# Shaping an antibody interface against a Colwellia DUF4878 protein

The target, a DUF4878 domain-containing protein from an unclassified Colwellia (possibly just one domain of it): MSEKQVATSFFNAIYNEKDIDKAIALSSADFKKEIEKYHTASNVARRLFNMSFDSVSLHTSAKKKQILDNYNIQVTMMIQFTGKRDGNSYKDYKKILLIKNKDQWLVDKLVED

The starting antibody Fv: VH: QVQLQQSDAELVKPGASVKISCKASGYDSNDYLMHWVKQKPEQGLEWIGYIFPLDGDTKYNEKFKGKATLTADKSSSTAYMQLNSLTSEDSAVYFCKMGSYRYWGQGTTLTVSS VL: DIVMTQSQKFMSTSLGNRVSVTCKASQNIYDNVAWFQQKPGQSPKTLIYSASRRHSGVPDRFTGSGSGTDFTLTINNVQSEDLAEYFCQQLDEIPLTFGGGTKLEIK

The site spanned target residues N16 to R47, a largely helical surface rich in charged side chains, with loops at K18–D19 and H39–T40. Numbering runs sequentially along each chain rather than following an antibody scheme. All structures were modeled, so every effect on binding is a prediction, not a measurement.

## The target stretch from K33 to N43

The first candidate combined heavy-chain L33K with light-chain L91S and scored far below the starting design. The leucines had rested against target E36 and T40, respectively, while their backbones hydrogen-bonded to E36 and N43. The candidate could not be placed reliably on the target. Lost hydrophobic packing was a plausible cause, but neither substitution was tested alone.

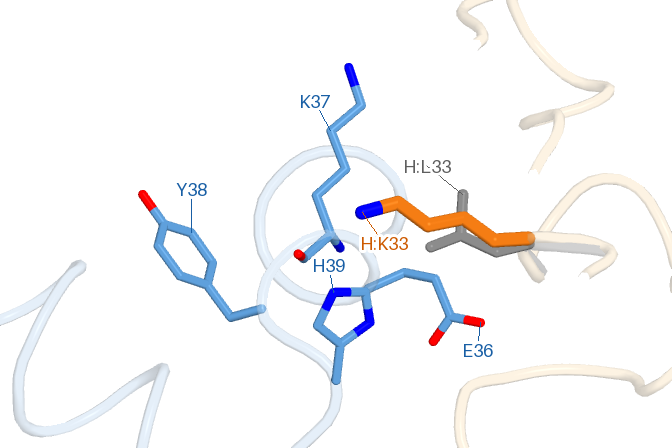
Heavy-chain L33K laid onto the earlier pose near target E36, K37 and H39, with the old side chain gray, the new one orange and target residues blue. The close-ups each come from a single predicted structure, whose polar contacts are dashed; the discussion ignores those that don't recur across predictions.

Heavy-chain F52P sharply decreased predicted affinity. The phenylalanine had lain against target K33 and K37, whose long carbon stems suit an aromatic ring. With proline, no dependable binding orientation emerged, perhaps because it removed that surface and constrained the loop.

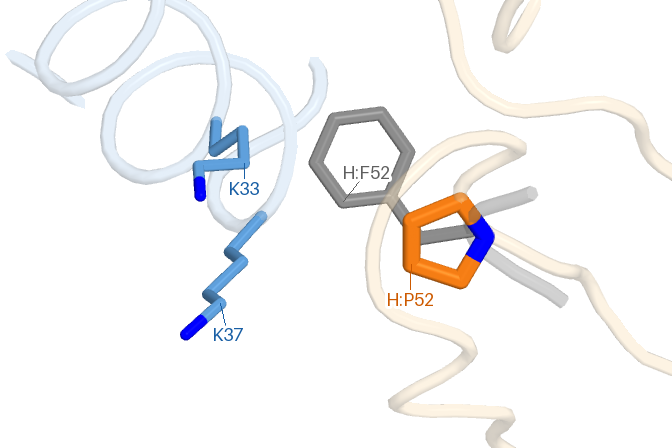
Heavy-chain F52P beside target K33 and K37.

Light-chain N32P was predicted to bind far more weakly than the starting design. Asparagine had hydrogen-bonded to target T40 and N43. Proline has no hydrogen-bond donor and restricts the backbone, either of which might explain why the modeled complex became uncertain.

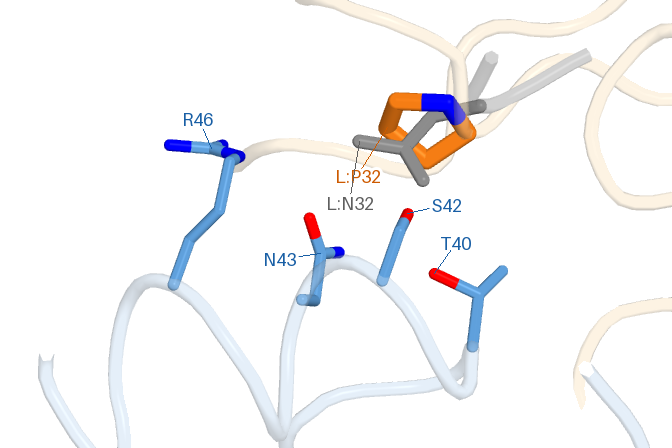
Light-chain N32P near target T40, S42, N43 and R46.

Heavy-chain L33F with heavy-chain D55N also scored far below the start. The first put a bulkier ring where leucine had met target E36, and the second neutralized a salt-bridge partner of target K37. Without a trustworthy pose, crowding could not be distinguished from loss of charge.

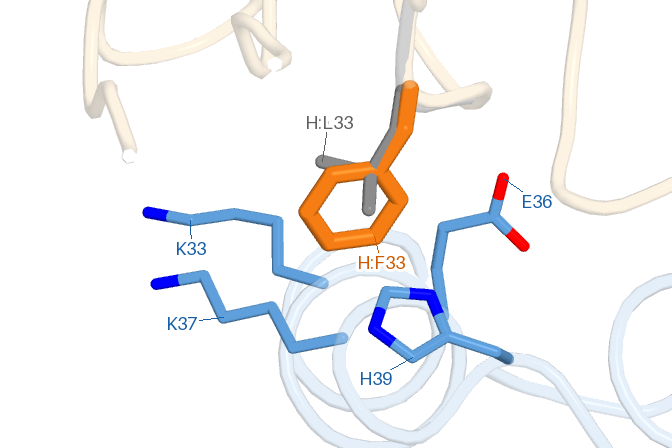
Heavy-chain L33F laid onto the earlier pose near target K33, E36, K37 and H39.

## Target residues D21 and K18

Heavy-chain R102L increased predicted affinity and became the best design so far. Arginine had both touched target D21 and formed a salt bridge with it, whereas leucine kept only the packing. Heavy-chain Y32 shifted from target E36 to D21, and heavy-chain L54 and S100 lost their packing on target K33 and H39. The contacts did not clearly explain the gain, though exposed salt bridges often contribute little because water competes for both charges.

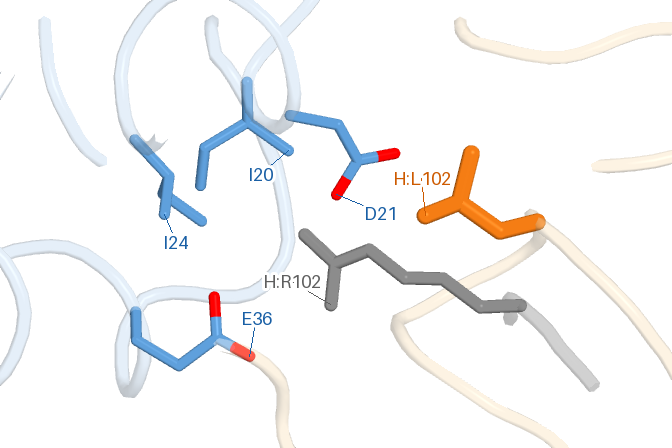
Heavy-chain R102L near target I20, D21, I24 and E36.

Heavy-chain L102Q with light-chain D31S was predicted to bind much more weakly than the best design so far. Glutamine replaced packing on target D21 with a hydrogen bond. Serine made no lasting contact, giving up the aspartate's salt bridge to target K18 and hydrogen bond to S42, and light-chain S50 lost its bond to the K18 backbone. New heavy-chain contacts with target K33 evidently did not compensate, although the two substitutions could not be judged separately.

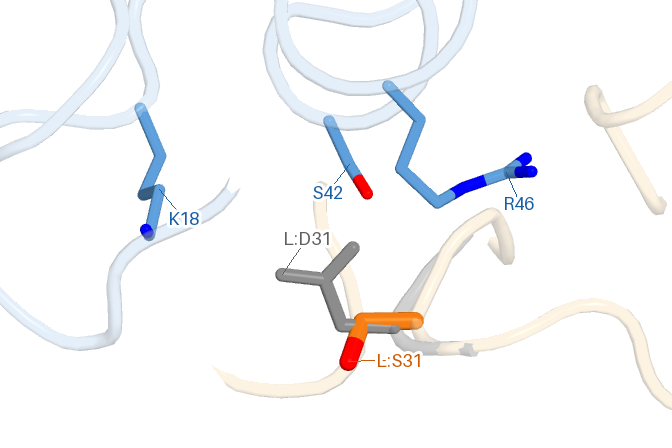
Light-chain D31S near target K18, S42 and R46.

Light-chain D31N alone scored below the best design so far. Asparagine, similar in shape to aspartate, kept the hydrogen bond to target S42 but lost the salt bridge to K18. The decrease came despite a new bond from heavy-chain Y101 to the target I20 backbone, suggesting that negative charge mattered here.

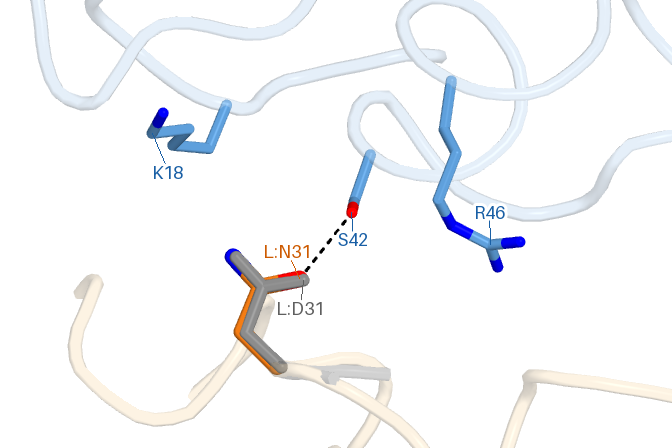
Light-chain D31N near target K18, S42 and R46.

## The CDR3 loops and light-chain CDR2

With light-chain D92H, predicted affinity increased, and the substitution was carried forward. Backbone hydrogen bonds to target N43 and R47 persisted, while the side chain exchanged a salt bridge with R47 for a hydrogen bond. Heavy-chain L54 also regained contact with target K33. Histidine may have offered a polar partner that was easier to strip of water than aspartate.

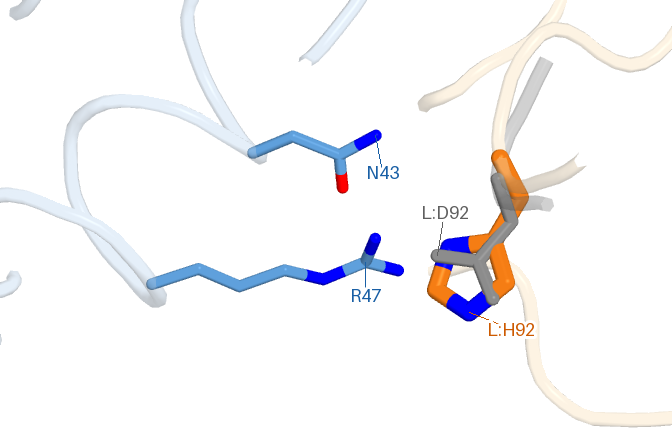
Light-chain D92H beside target N43 and R47.

Light-chain S50Q scored far below the best design so far. Serine had nestled against target K18 and hydrogen-bonded to its backbone. The glutamine candidate found no convincing pose, suggesting that this close approach left little room for a longer side chain.

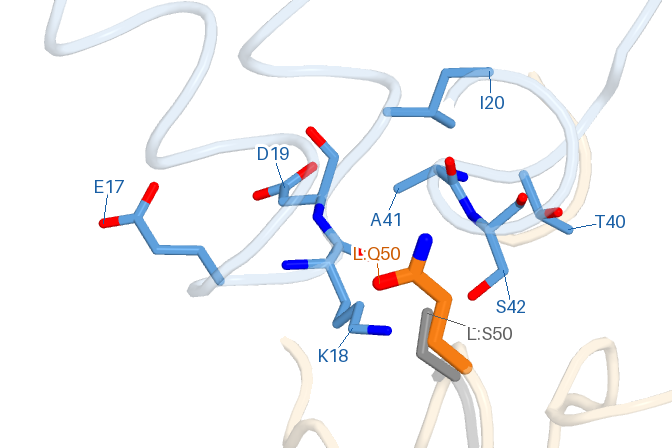
Light-chain S50Q laid onto the earlier pose near target K18, D19, T40 and S42.

Heavy-chain G99L with light-chain I94E was predicted to bind more tightly and became the best design so far. Glycine had only grazed target D21, whereas leucine packed against both D21 and hydrophobic I24. Isoleucine had scarcely reached target H39, whereas glutamate lay against it and formed a hydrogen bond. Heavy-chain D31 gained contact with target A29, heavy-chain Y32 moved from target D21 to K32, and heavy-chain F52 lost some packing. Both substitutions plausibly filled underused space, but their individual shares were unknown.

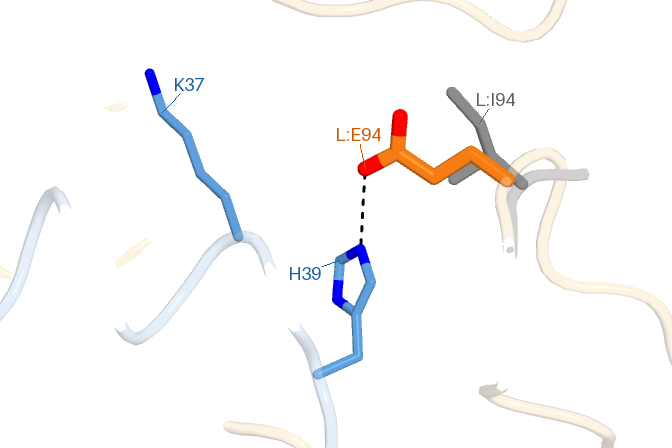
Light-chain I94E near target K37 and H39.

Predicted affinity decreased when heavy-chain Y101S was paired with light-chain L91F. Tyrosine had packed on target D21 and bonded to it through its backbone, while serine held no stable contact. Phenylalanine kept the leucine's contacts with target H39 and N43 and added T40, but heavy-chain L99 lost touch with target I24. Weakened packing around D21 and I24 was a reasonable explanation, though neither substitution was isolated.

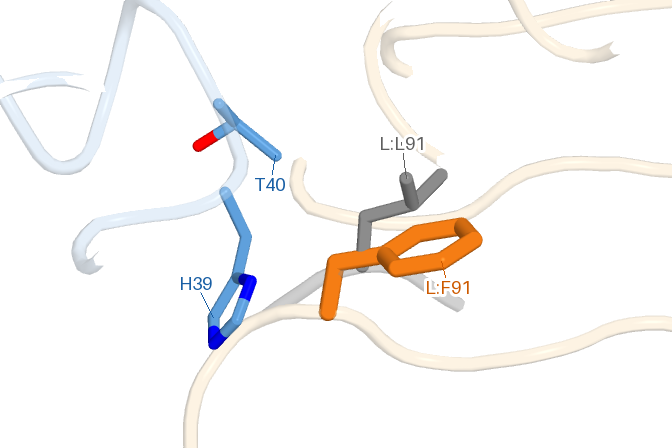
Light-chain L91F beside target H39 and T40.

## Light-chain CDR1 and target R46

Light-chain Y30D left predicted affinity essentially unchanged and was not kept. Aspartate touched target R46, as tyrosine had, and added a salt bridge. That attraction may merely have offset the loss of the ring.

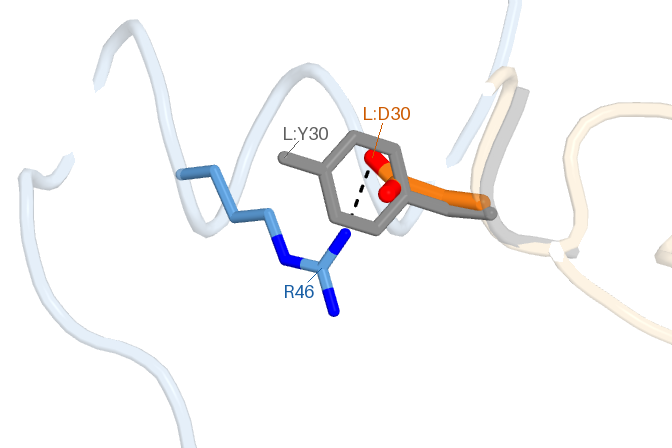
Light-chain Y30D beside target R46.

Light-chain Y30Q likewise scored about level with the best design so far, so tyrosine stayed. Glutamine preserved the packing on target R46, and light-chain L91 picked up contact with target T40. Position 30 apparently required neither a ring nor a charge.

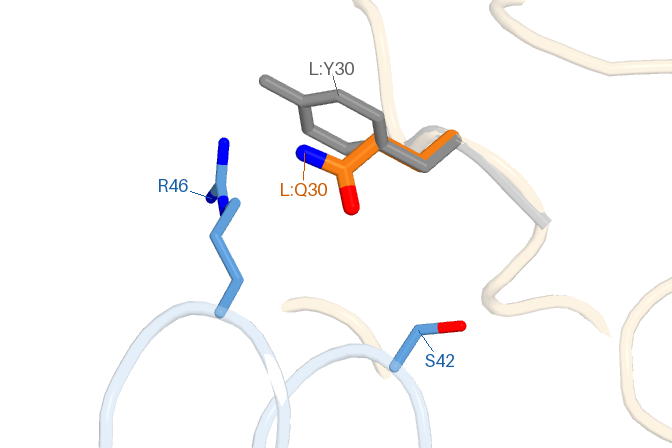
Light-chain Y30Q near target S42 and R46.

## The heavy-chain loops along the target helices

Heavy-chain F52Y was predicted to bind about as tightly as the best design so far and was set aside. Either ring rested on target K33, and the added hydroxyl found no target partner.

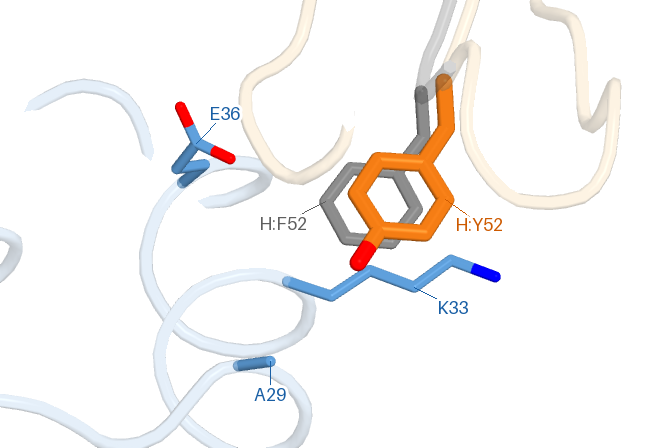
Heavy-chain F52Y near target A29, K33 and E36.

Heavy-chain D57A made little difference to predicted affinity and was not adopted. Aspartate had packed on target K33 and formed salt bridges with K33 and K37, while alanine only brushed K33. These bridges seemed dispensable, perhaps because they were exposed and heavy-chain D55 still paired with K33.

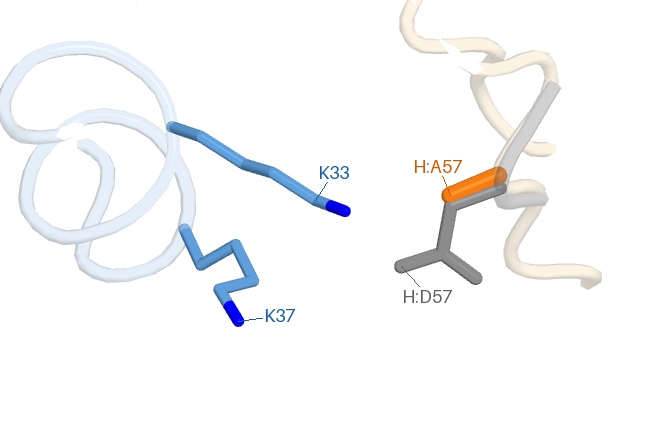
Heavy-chain D57A near target K33 and K37.

Heavy-chain D31E scored on a par with the best design so far, which stood. The longer acid kept the contact with target A29 and the salt bridge to K32, although its own packing on K32 and the heavy-chain Y32 hydrogen bond to that lysine disappeared. Either acid appeared adequate.

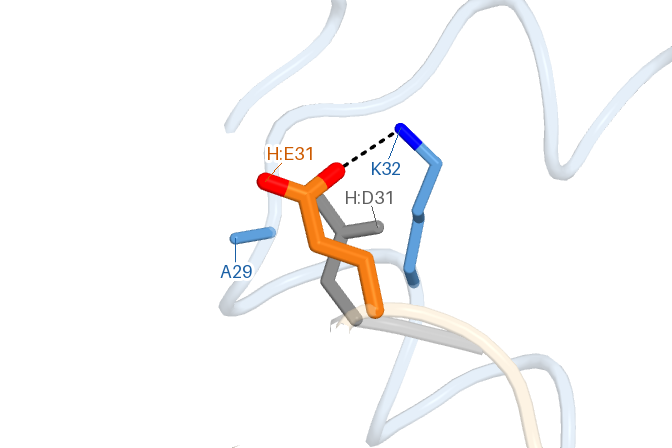
Heavy-chain D31E beside target A29 and K32.

Heavy-chain L99E caused a large decrease in predicted affinity. Leucine had covered target D21 and I24, but glutamate made no persistent contact. The pose shifted, and heavy-chain D31 and Y32 lost contacts with target A29 and K32. A negative charge beside an aspartate and a hydrophobic side chain was probably both repelled and poorly solvated.

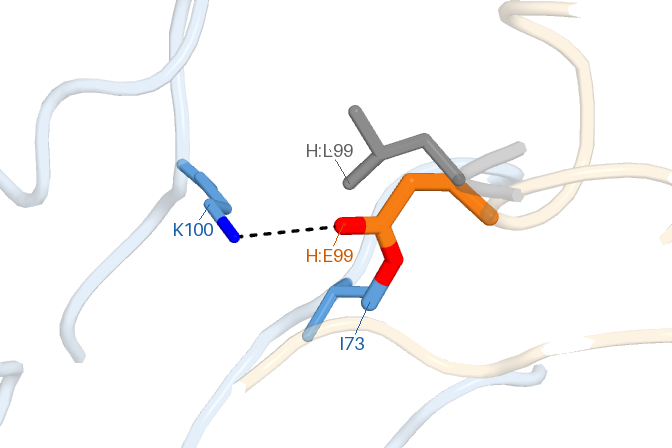
Heavy-chain L99E, with the old binder laid onto the new pose and target I73 and K100 drawn.

Heavy-chain Y50L with heavy-chain F52W scored about the same as the best design so far and did not replace it. Position 50 remained at the fringe of target H39. Tryptophan extended the packing from target K33 to K37 and hydrogen-bonded to E36, but heavy-chain D57 lost its salt bridge to K37 and heavy-chain D31 no longer touched target A29. The gains and losses may have canceled.

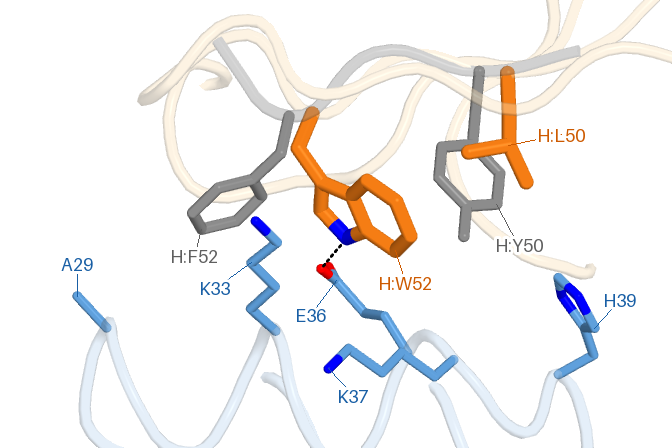
Heavy-chain F52W and Y50L near target A29, K33, E36, K37 and H39.

## What the target favored

The best design overall carried heavy-chain G99L and R102L with light-chain D92H and I94E. It had a confidently modeled interface and was predicted to bind far more tightly than the start.

Its sequence: VH: QVQLQQSDAELVKPGASVKISCKASGYDSNDYLMHWVKQKPEQGLEWIGYIFPLDGDTKYNEKFKGKATLTADKSSSTAYMQLNSLTSEDSAVYFCKMLSYLYWGQGTTLTVSS VL: DIVMTQSQKFMSTSLGNRVSVTCKASQNIYDNVAWFQQKPGQSPKTLIYSASRRHSGVPDRFTGSGSGTDFTLTINNVQSEDLAEYFCQQLHEEPLTFGGGTKLEIK

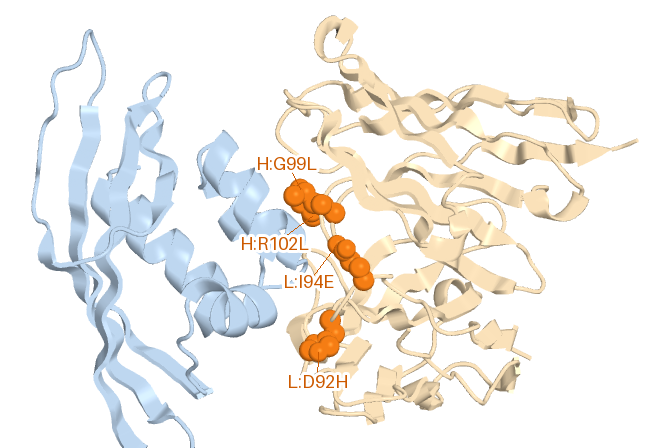
The whole final complex, with the target pale blue, the binder pale orange and the side chains that differ from the start as orange spheres.

The predictions favored nonpolar packing from heavy-chain CDR3 over target D21 and I24, with leucines at 99 and 102 and probably tyrosine at 101. Against target K33, they favored an aromatic ring at heavy-chain 52. On the light chain, they favored aspartate at 31 for target K18 and S42, a small serine at 50 near the K18 backbone, asparagine at 32 for T40 and N43, and histidine at 92 for R47. Light-chain E94 against target H39 and the leucines at heavy-chain 33 and light-chain 91 also belonged to the preferred interface, though they were tested only in paired substitutions.

Light-chain 30 and heavy-chain 31 and 57 tolerated the substitutions tried, and a salt bridge was no guarantee of higher predicted affinity. The predictions argued against an acid at heavy-chain 99, proline at heavy-chain 52 or light-chain 32, a longer side chain at light-chain 50, and removal of the charge at light-chain 31.